# Designing a minibinder against a DUF4361 domain-containing protein

This site on a DUF4361 domain-containing protein from Odoribacter splanchnicus mixes greasy and charged chemistry. Leucines lie among acidic side chains, arginines and available backbone groups, so a binder must cover hydrocarbon without leaving polar atoms unpartnered. All structures and binding outcomes described here were computed, not measured.

Target sequence: MDNTGGLVKIYVCPVSNISDSGQIIDQERLIQVNFILDSAKRKCTRKDDKNGEYYDLKIECTVARSDKDNFYTELLLNNFVVITSDSNNITRIDGTRNEPLRYEIESDTGEEFEDLNCVKLKFSRKLRFPSPLISL

Starting 73-residue binder: SDEIEELIEALFKFMSEDQKKRFLSAFERALRDKSMDGFYDARQEIAQEIKSYEPAFIMVRIAELLRRRIKNQ

The two are predicted to dock like this:
């Protein structure tokens, strides 16, 4: 497992759908992020600072802008974690009920002209422990 | 006048006085420090307190304009 890797799947999981033992309660409530091919990546770096060891998790992807889909804004309304799968089918749950992910939307169109009809989503958190592997 | 100011006025119709204070503090710190990190944190906290789409969308638009303003300074 490396610190940076391409992803083939990203699901958003509200913390209300995570049990006290850290398991997904209802897999049908997972929300798939339909990102542009090859735009999704995950980086998790182990670090030490004055407060001890932590894992600096960063996930980003690019999605097509849609005027019918309020998905990007609706993610701001609830605490959530993400489930990520890489090209080797390694699936992790990133975040916990007590350490939900920070969420950033970069949807500024026109200013840089590189991807006028796209939105970049960024998820991040300083985690106490590395993300566990799971099976869906 | 200024598009950001108009959006903030619209946003404040959905906010308590405490939320307004925290939002403005985060906005001012983002400009001073030229960093969006604290603003994104405040936006997410306040959006989850309000739990309504319209103010969350307004905050997304304000963040876009604020980032642009920071980048241009």
């Amino acid at each position: 497992m490396d610190n940076t890797g391409g992803l083939v799947k990203i699901y958003v999981c509200p913390v209300s759908n995570i049990s006290d033992s850290g398991q997904i309660i209802d897999q049908e409530r997972l929300i798939q992020v339909n990102f542009i091919l090859d735009s999704a990546k995950r980086k998790c770096t182990r670090k030490d600072d004055k407060n001890g060891e932590y894992y600096d998790l960063k996930i980003e992807c690019t999605v097509a802008r849609s005027d019918k889909d309020n998905f990007y804004t609706e993610l701001l309304l609830n605490n959530f974690v993400v489930i990520t799968s890489d090209s080797n089918n390694i699936t992790r749950i990133d975040g916990t009920r007590n350490e939900p992910l920070r969420y950033e939307i970069e949807s500024d169109t026109g200013e840089e002209f590189e991807d006028l009809n796209c939105v970049k989503l960024k998820f991040s958190r300083k985690l106490r422990f590395p993300s566990p592997l799971i099976s869906l | 006048s200024d598009e950001i100011e108009e959006l903030i006025e619209a946003l404040f119709k959905f906010m308590s006085e405490d939320q307004k204070k925290r939002f403005l503090s985060a906005f001012e710190r983002a400009l001073r420090d030229k960093s969006m990190d604290g603003f994104y944190d405040a936006r997410q906290e306040i959006a989850q307190e309000i739990k309504s789409y319209e103010p969350a969308f307004i905050m997304v638009r304000i963040a876009e304009l604020l980032r642009r303003r920071i980048k241009n300074q």

Each design was compared with the baseline, the best design up to that point. Substituted residues belong to the binder, and the partners they touch belong to the target.

## 1. Positions 43, 48 and 60

The first design put tyrosine in place of Arg43, methionine in place of Gln48 and glutamate in place of Val60. Arg43 had rested on target Leu76, Gln48 had hydrogen-bonded to Asn79 and the Asn78 backbone, and Val60 had grazed Leu76 and its neighbors.

It scored below the baseline, with no reliable pose. Losing the amide's hydrogen bonds or bringing charge near a leucine could each have contributed.

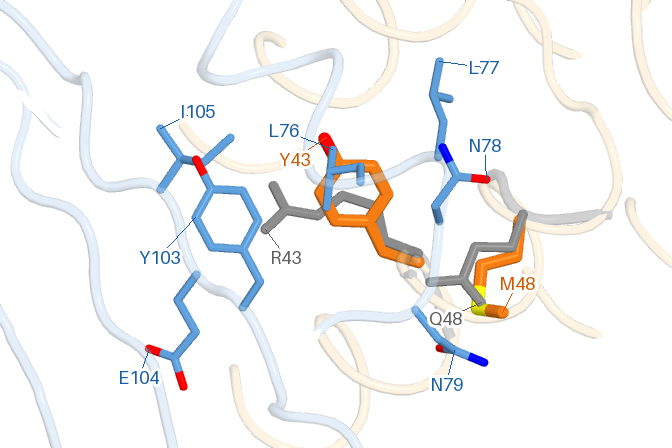
Met48 and Tyr43 overlaid on the baseline pose near target Leu76, Asn78 and Asn79, with old side chains gray, new ones orange and target residues blue. Dashes in these pictures mark polar contacts in a single prediction; the text goes by what most predictions agree on, which may be fewer bonds.

## 2. Positions 37, 43 and 51

Asparagine went in place of Asp37, lysine in place of Arg43 and glutamate in place of Lys51. Asp37 had hydrogen-bonded through its backbone to target Arg102 while sitting near the like-charged Glu104. Arg43 had leaned on Leu76, and Lys51 had brushed Leu77 and Asn78.

The result was inferior by the score and could not be placed with confidence. The earlier contacts offered no clear explanation.

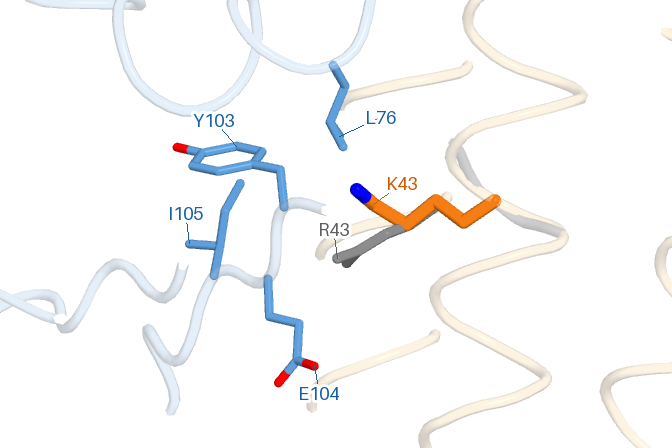
Lys43 overlaid on the baseline pose beside target Leu76 and Tyr103.

## 3. Positions 38, 48 and 67

This design had tryptophan in place of both Gly38 and Gln48, and tyrosine in place of Arg67. Gln48 had nestled against target Leu77, Asn78 and Asn79, while Gly38 had only skimmed Arg102, and Arg67 the stretch around Ser107.

It scored below the baseline, and its position on the target was uncertain. The large rings may have been hard to accommodate.

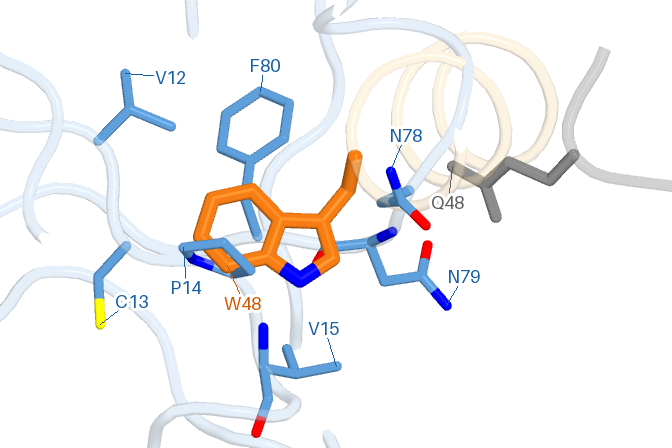
Tryptophan in place of Gln48, overlaid on the baseline pose near target Asn78, Asn79 and Phe80.

## 4. Positions 44, 48 and 64

Glutamate was put in place of Gln44 and Gln48, and methionine in place of Glu64. Gln44 had hydrogen-bonded to the target backbone at Leu101 and Tyr103, Gln48 to Asn78 and Asn79, and Glu64 to Ser107.

By the score this was inferior, and no dependable pose emerged. Glutamate resembles glutamine in shape but cannot normally donate a side-chain hydrogen bond, a possible handicap beside backbone carbonyls.

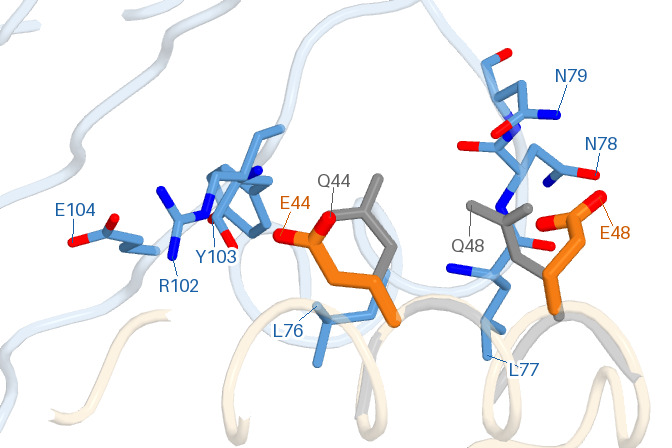
Glu44 and Glu48 overlaid on the baseline pose near target Asn78, Asn79 and Tyr103.

## 5. Positions 53, 63 and 67

Here arginine stood in place of Tyr53, lysine in place of Ala63 and glutamine in place of Arg67. Tyr53 had hydrogen-bonded to target Asn70 and lain against Thr73 and Glu74. Ala63 had lacked a steady partner, and Arg67 had made only glancing contact.

The combination scored below the baseline. With its pose unresolved, no single substitution could be blamed.

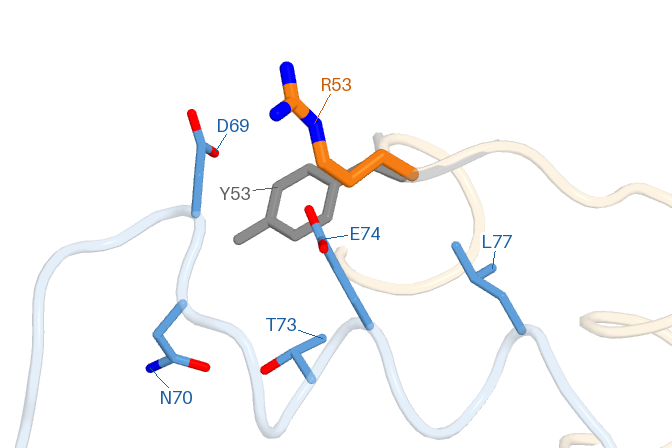
Arginine in place of Tyr53, near target Asn70, Thr73 and Glu74.

## 6. Position 40

The sole substitution was tryptophan in place of Tyr40, whose ring had rested on target Glu104.

This design was inferior by the score and lacked a trustworthy pose. The bulkier indole may have fitted poorly against the target strand.

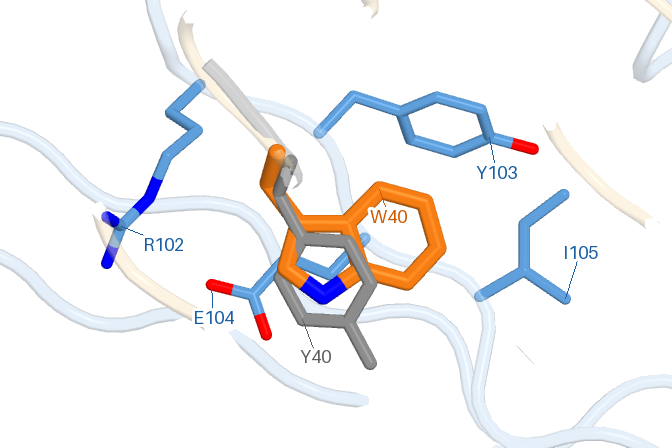
Tryptophan in place of Tyr40, beside target Tyr103, Glu104 and Ile105.

## 7. Positions 43, 53 and 64

Leucine went in place of Arg43, phenylalanine in place of Tyr53 and aspartate in place of Glu64. Arg43 had contacted target Leu76, while Tyr53 and Glu64 had hydrogen-bonded to Asn70 and Ser107, respectively.

The design scored below the baseline, with no convincing placement. Removing the hydroxyl and shortening the acid might have broken those bonds, but the effects could not be separated.

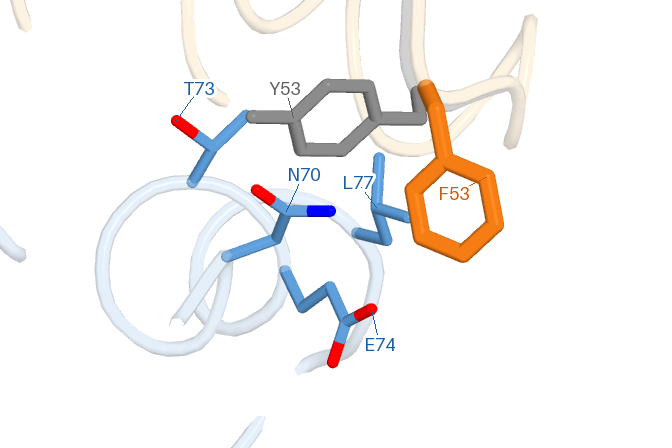
Phe53 overlaid on the baseline pose near target Asn70, Thr73 and Glu74.

## 8. Position 53

Arginine in place of Tyr53 was tried alone, removing the ring that had met target Asn70, Thr73 and Glu74.

It scored far above the starting binder and became the baseline. Arg53 lay along Glu74 and formed a salt bridge with it. Binder Gln44 also gained contact with target Leu76, and binder Phe57 with Asn70 and Thr73. Pairing the acid with a positive charge probably helped seat the helix. In design 5, the accompanying substitutions had evidently masked this benefit.

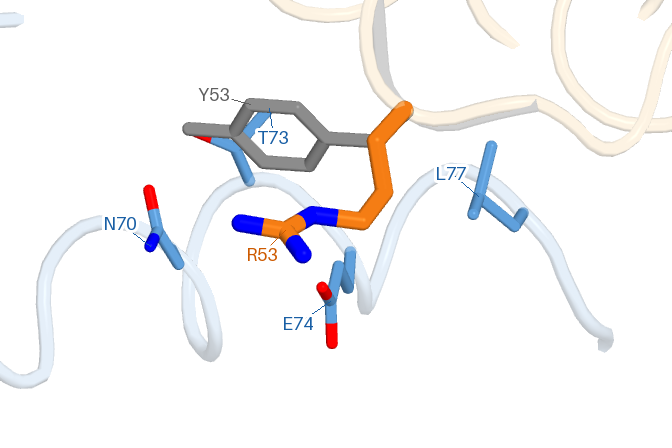
Arginine in place of Tyr53, with target Asn70, Thr73, Glu74 and Leu77.

## 9. Positions 37, 47 and 56

With Arg53 carried forward, this design had arginine in place of Asp37, leucine in place of Ala47 and histidine in place of Ala56. Asp37 had bonded through its backbone to target Arg102, Ala47 had sat against Leu76, and Ala56 had lightly touched Thr73 and Leu77.

It was far inferior by the score and had no reliable pose. Enlarging the alanines may have crowded the target helix, and Arg37 may have repelled target Arg102.

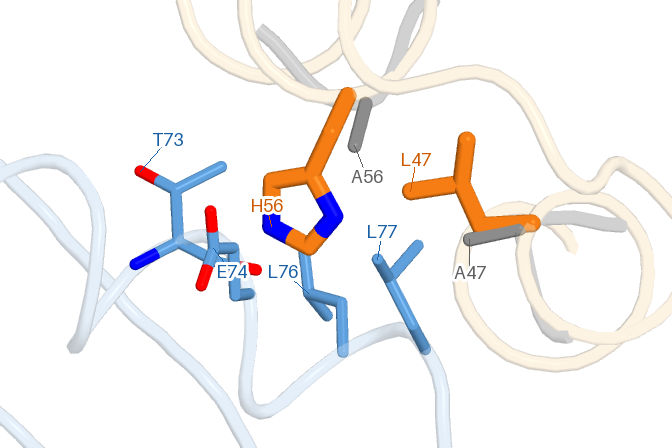
His56 and Leu47 overlaid on the baseline pose near target Thr73, Leu76 and Leu77.

## 10. Positions 40, 41 and 52

Phenylalanine was put in place of Tyr40, glutamate in place of Asp41 and glycine in place of Ser52. Tyr40 had lain against target Glu104 and Glu106, hydrogen-bonding to the latter. Asp41 had packed against Arg102 in a salt bridge, and Ser52 had grazed Leu77.

The design scored far below the baseline. Phe40 kept the packing without the hydrogen bond, Glu41 kept the bridge without the packing, and Gly52 still only grazed Leu77. Binder Gln44 lost its bond to the target Leu101 backbone, while binder Arg67 gained a bridge to Glu106. Small losses, perhaps with added flexibility from glycine, may have accumulated.

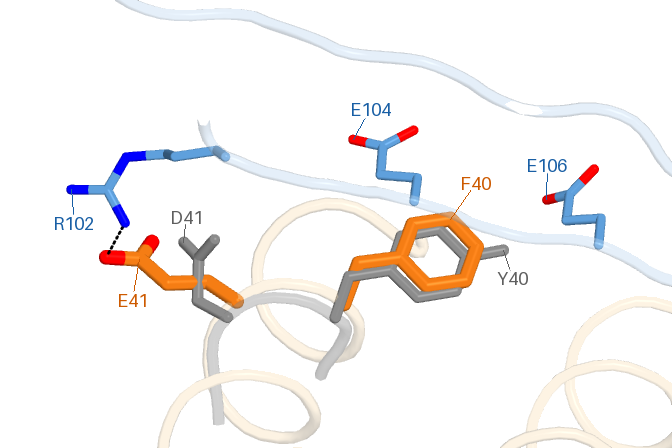
Phe40 and Glu41 beside target Arg102, Glu104 and Glu106.

## 11. Position 53

Lysine went in place of Arg53, the salt-bridge partner of target Glu74.

The score was essentially level, and the baseline kept arginine. Lys53 preserved both the packing and the bridge, though binder Gln44 lost its bond to the target Leu101 backbone. A long, positive side chain seemed to matter more than its exact tip.

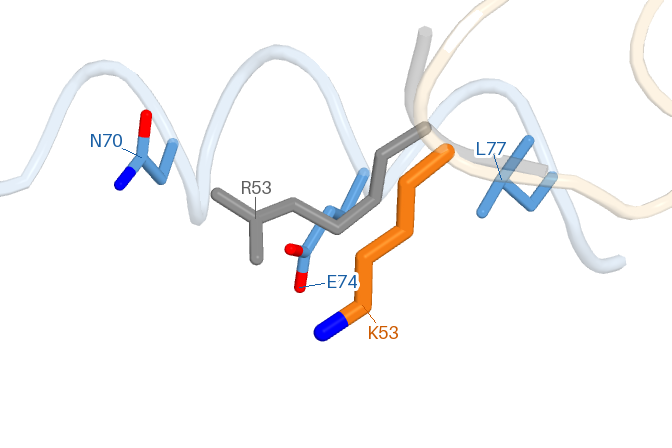
Lysine in place of Arg53, near target Asn70, Glu74 and Leu77.

## 12. Positions 41, 48 and 64

This design carried glutamate in place of Asp41, serine in place of Gln48 and asparagine in place of Glu64. The old residues had respectively bridged to target Arg102, hydrogen-bonded to Asn79 and hydrogen-bonded to Ser107.

By the score it was far inferior, and its placement was uncertain. The shorter Ser48 and Asn64 may have failed to reach their partners, though Glu41 was also common to this design and design 10.

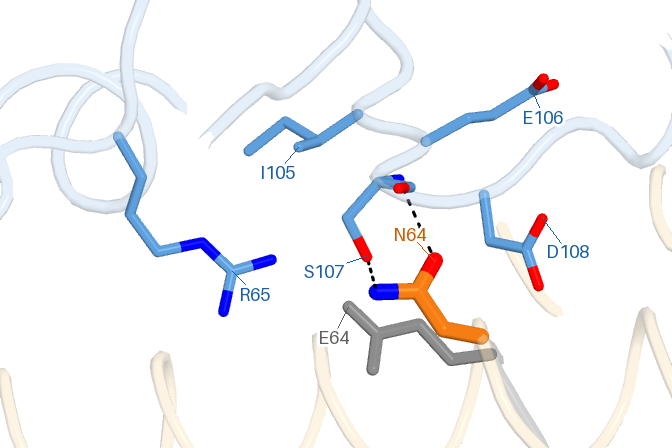
Asparagine in place of Glu64, near target Arg65, Glu106 and Ser107.

## 13. Positions 40, 43 and 51

Phenylalanine stood in place of Tyr40, leucine in place of Arg43 and asparagine in place of Lys51. Tyr40 had contacted target Glu104 and Glu106, Arg43 had only skimmed Leu76 and the nearby strand, and Lys51 had hydrogen-bonded to Asn78.

The design scored above the baseline and replaced it. The pose shifted: Phe40 moved onto Tyr103 and Ile105, Leu43 settled on Leu76, and Asn51 had no steady partner. Binder Gln44 traded the target backbone at Leu101 and Tyr103 for that at Leu75 and Asn78, and binder Gln48 gained a bond to the Leu76 backbone. Binder Arg53 kept its bridge to Glu74 but lost the packing.

Better hydrophobic matching was a plausible cause, but no substitution was isolated, and Phe40 and Leu43 had each appeared in a lower-scoring combination.

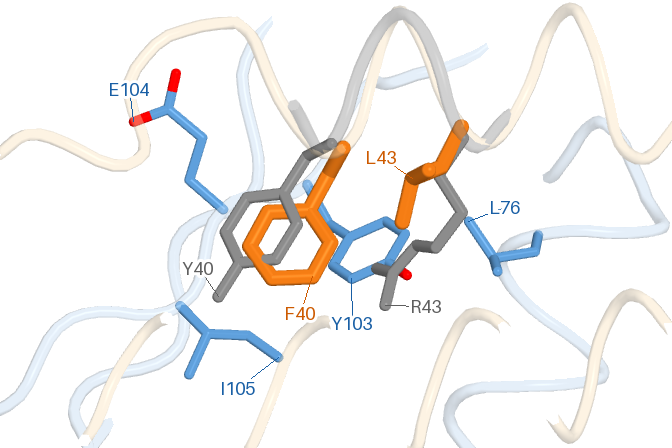
Phe40 and Leu43 near target Leu76, Tyr103 and Ile105, with the previous binder overlaid on the new pose.

## 14. Positions 40, 53 and 67

Tyrosine went in place of Phe40, glutamate in place of Arg53 and lysine in place of Arg67. Phe40 had covered target Tyr103 and Ile105, Arg53 had bridged to Glu74, and Arg67 had rested on Ile105 near the like-charged Arg65.

This scored far below the baseline, without a dependable pose. Facing Glu74 with another acid was the likeliest cause, although it was not tested alone.

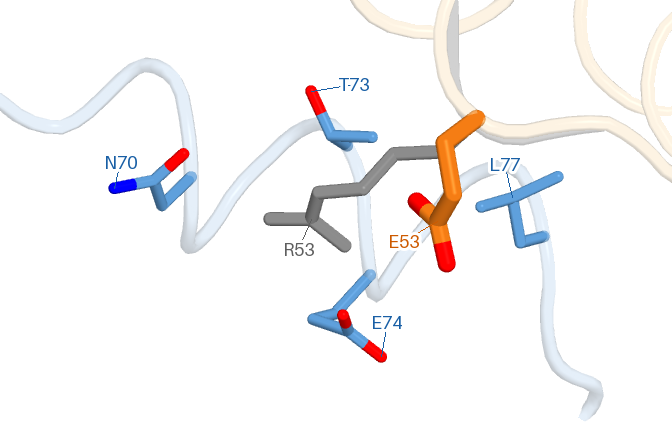
Glu53 overlaid on the baseline pose near target Thr73 and Glu74.

## 15. Positions 43, 47 and 67

The substitutions were tryptophan in place of Leu43, glycine in place of Ala47 and glutamate in place of Arg67. Leu43 and Ala47 had both pressed on target Leu76, and Arg67 on Ile105.

The design was far inferior by the score and could not be placed reliably. Tryptophan may have crowded Leu76, glycine may have loosened the helix, and Glu67 may have been repelled by target Glu106.

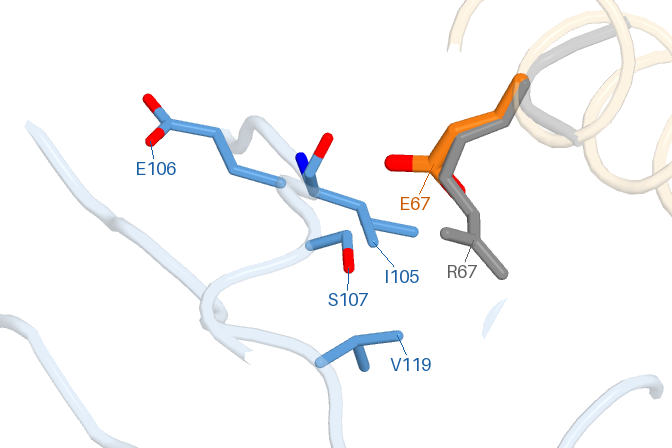
Glu67 overlaid on the baseline pose near target Ile105, Glu106 and Ser107.

## 16. Positions 37, 40 and 53

Glutamate was put in place of Asp37, tyrosine in place of Phe40 and lysine in place of Arg53. Asp37 had sat close to the like-charged target Glu104, Phe40 had lain on Tyr103 and Ile105, and Arg53 had bridged to Glu74.

It scored above the baseline and was kept. Glu37 only brushed Glu104, while Tyr40 added that residue to the ring's contacts. Lys53 made just light contact with Thr73, Glu74 and Leu77, without the salt bridge. Reduced repulsion and broader ring packing may have outweighed that loss, but their shares remained unknown.

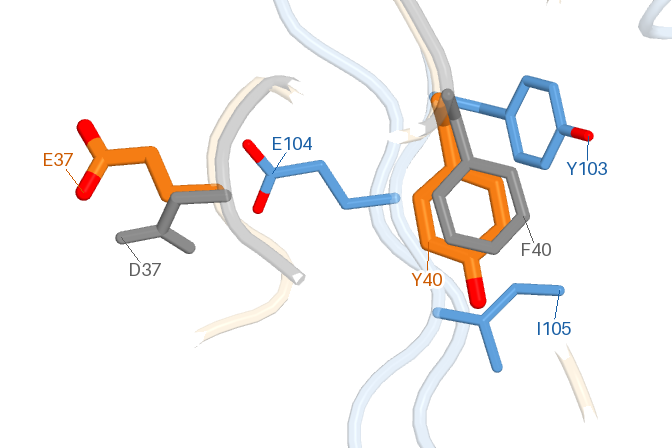
Tyr40 and Glu37 beside target Tyr103, Glu104 and Ile105.

## What the predictions favor at this site

Design 16 was the best overall, scoring far above the start with a confidently predicted interface. It retained Glu37, Leu43, Asn51 and Lys53, with the original Tyr40 restored.

Final binder sequence: SDEIEELIEALFKFMSEDQKKRFLSAFERALRDKSMEGFYDALQEIAQEINSKEPAFIMVRIAELLRRRIKNQ

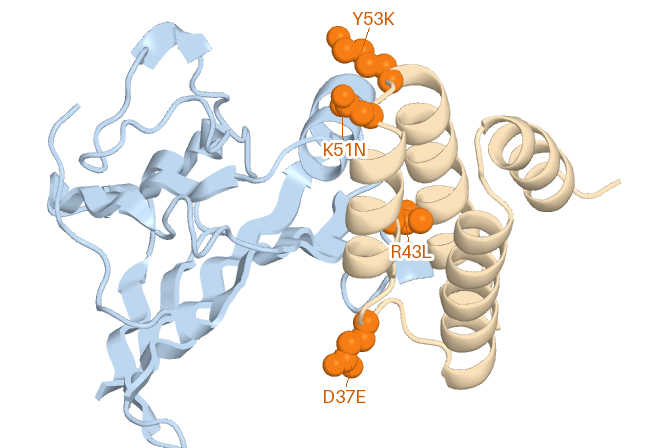
The final complex, with the target pale blue, the binder pale orange and side chains that differ from the start as orange spheres.

The predictions favored hydrophobic cover for target Leu76, supplied by binder Leu43, Ala47 and Met59. Binder Ala56 and Val60 extended it to target Leu77 and Tyr72. Alongside, binder Gln44 and Gln48 offered amides to the target backbone at Leu75, Leu76 and Asn78 and to Asn79. Every design replacing either glutamine scored lower, though always with other substitutions present.

At binder position 53, the predictions favored arginine or lysine near target Glu74. This was the only gain traced to a single substitution, although the final pose lacked the salt bridge. Position 40 accepted tyrosine or phenylalanine against target Tyr103 and Ile105. Binder Asp41 and Glu64 supplied acids for target Arg102 and Arg65, and binder Arg67 lay along Ile105 and Glu106.

The clearest thing to avoid was tryptophan at position 40, which scored lower alone in the starting binder. Evidence from combined substitutions also argued, less firmly, against acids at binder positions 53 and 67, glutamate at 41, added bulk at 47 and 56, and large rings at 43.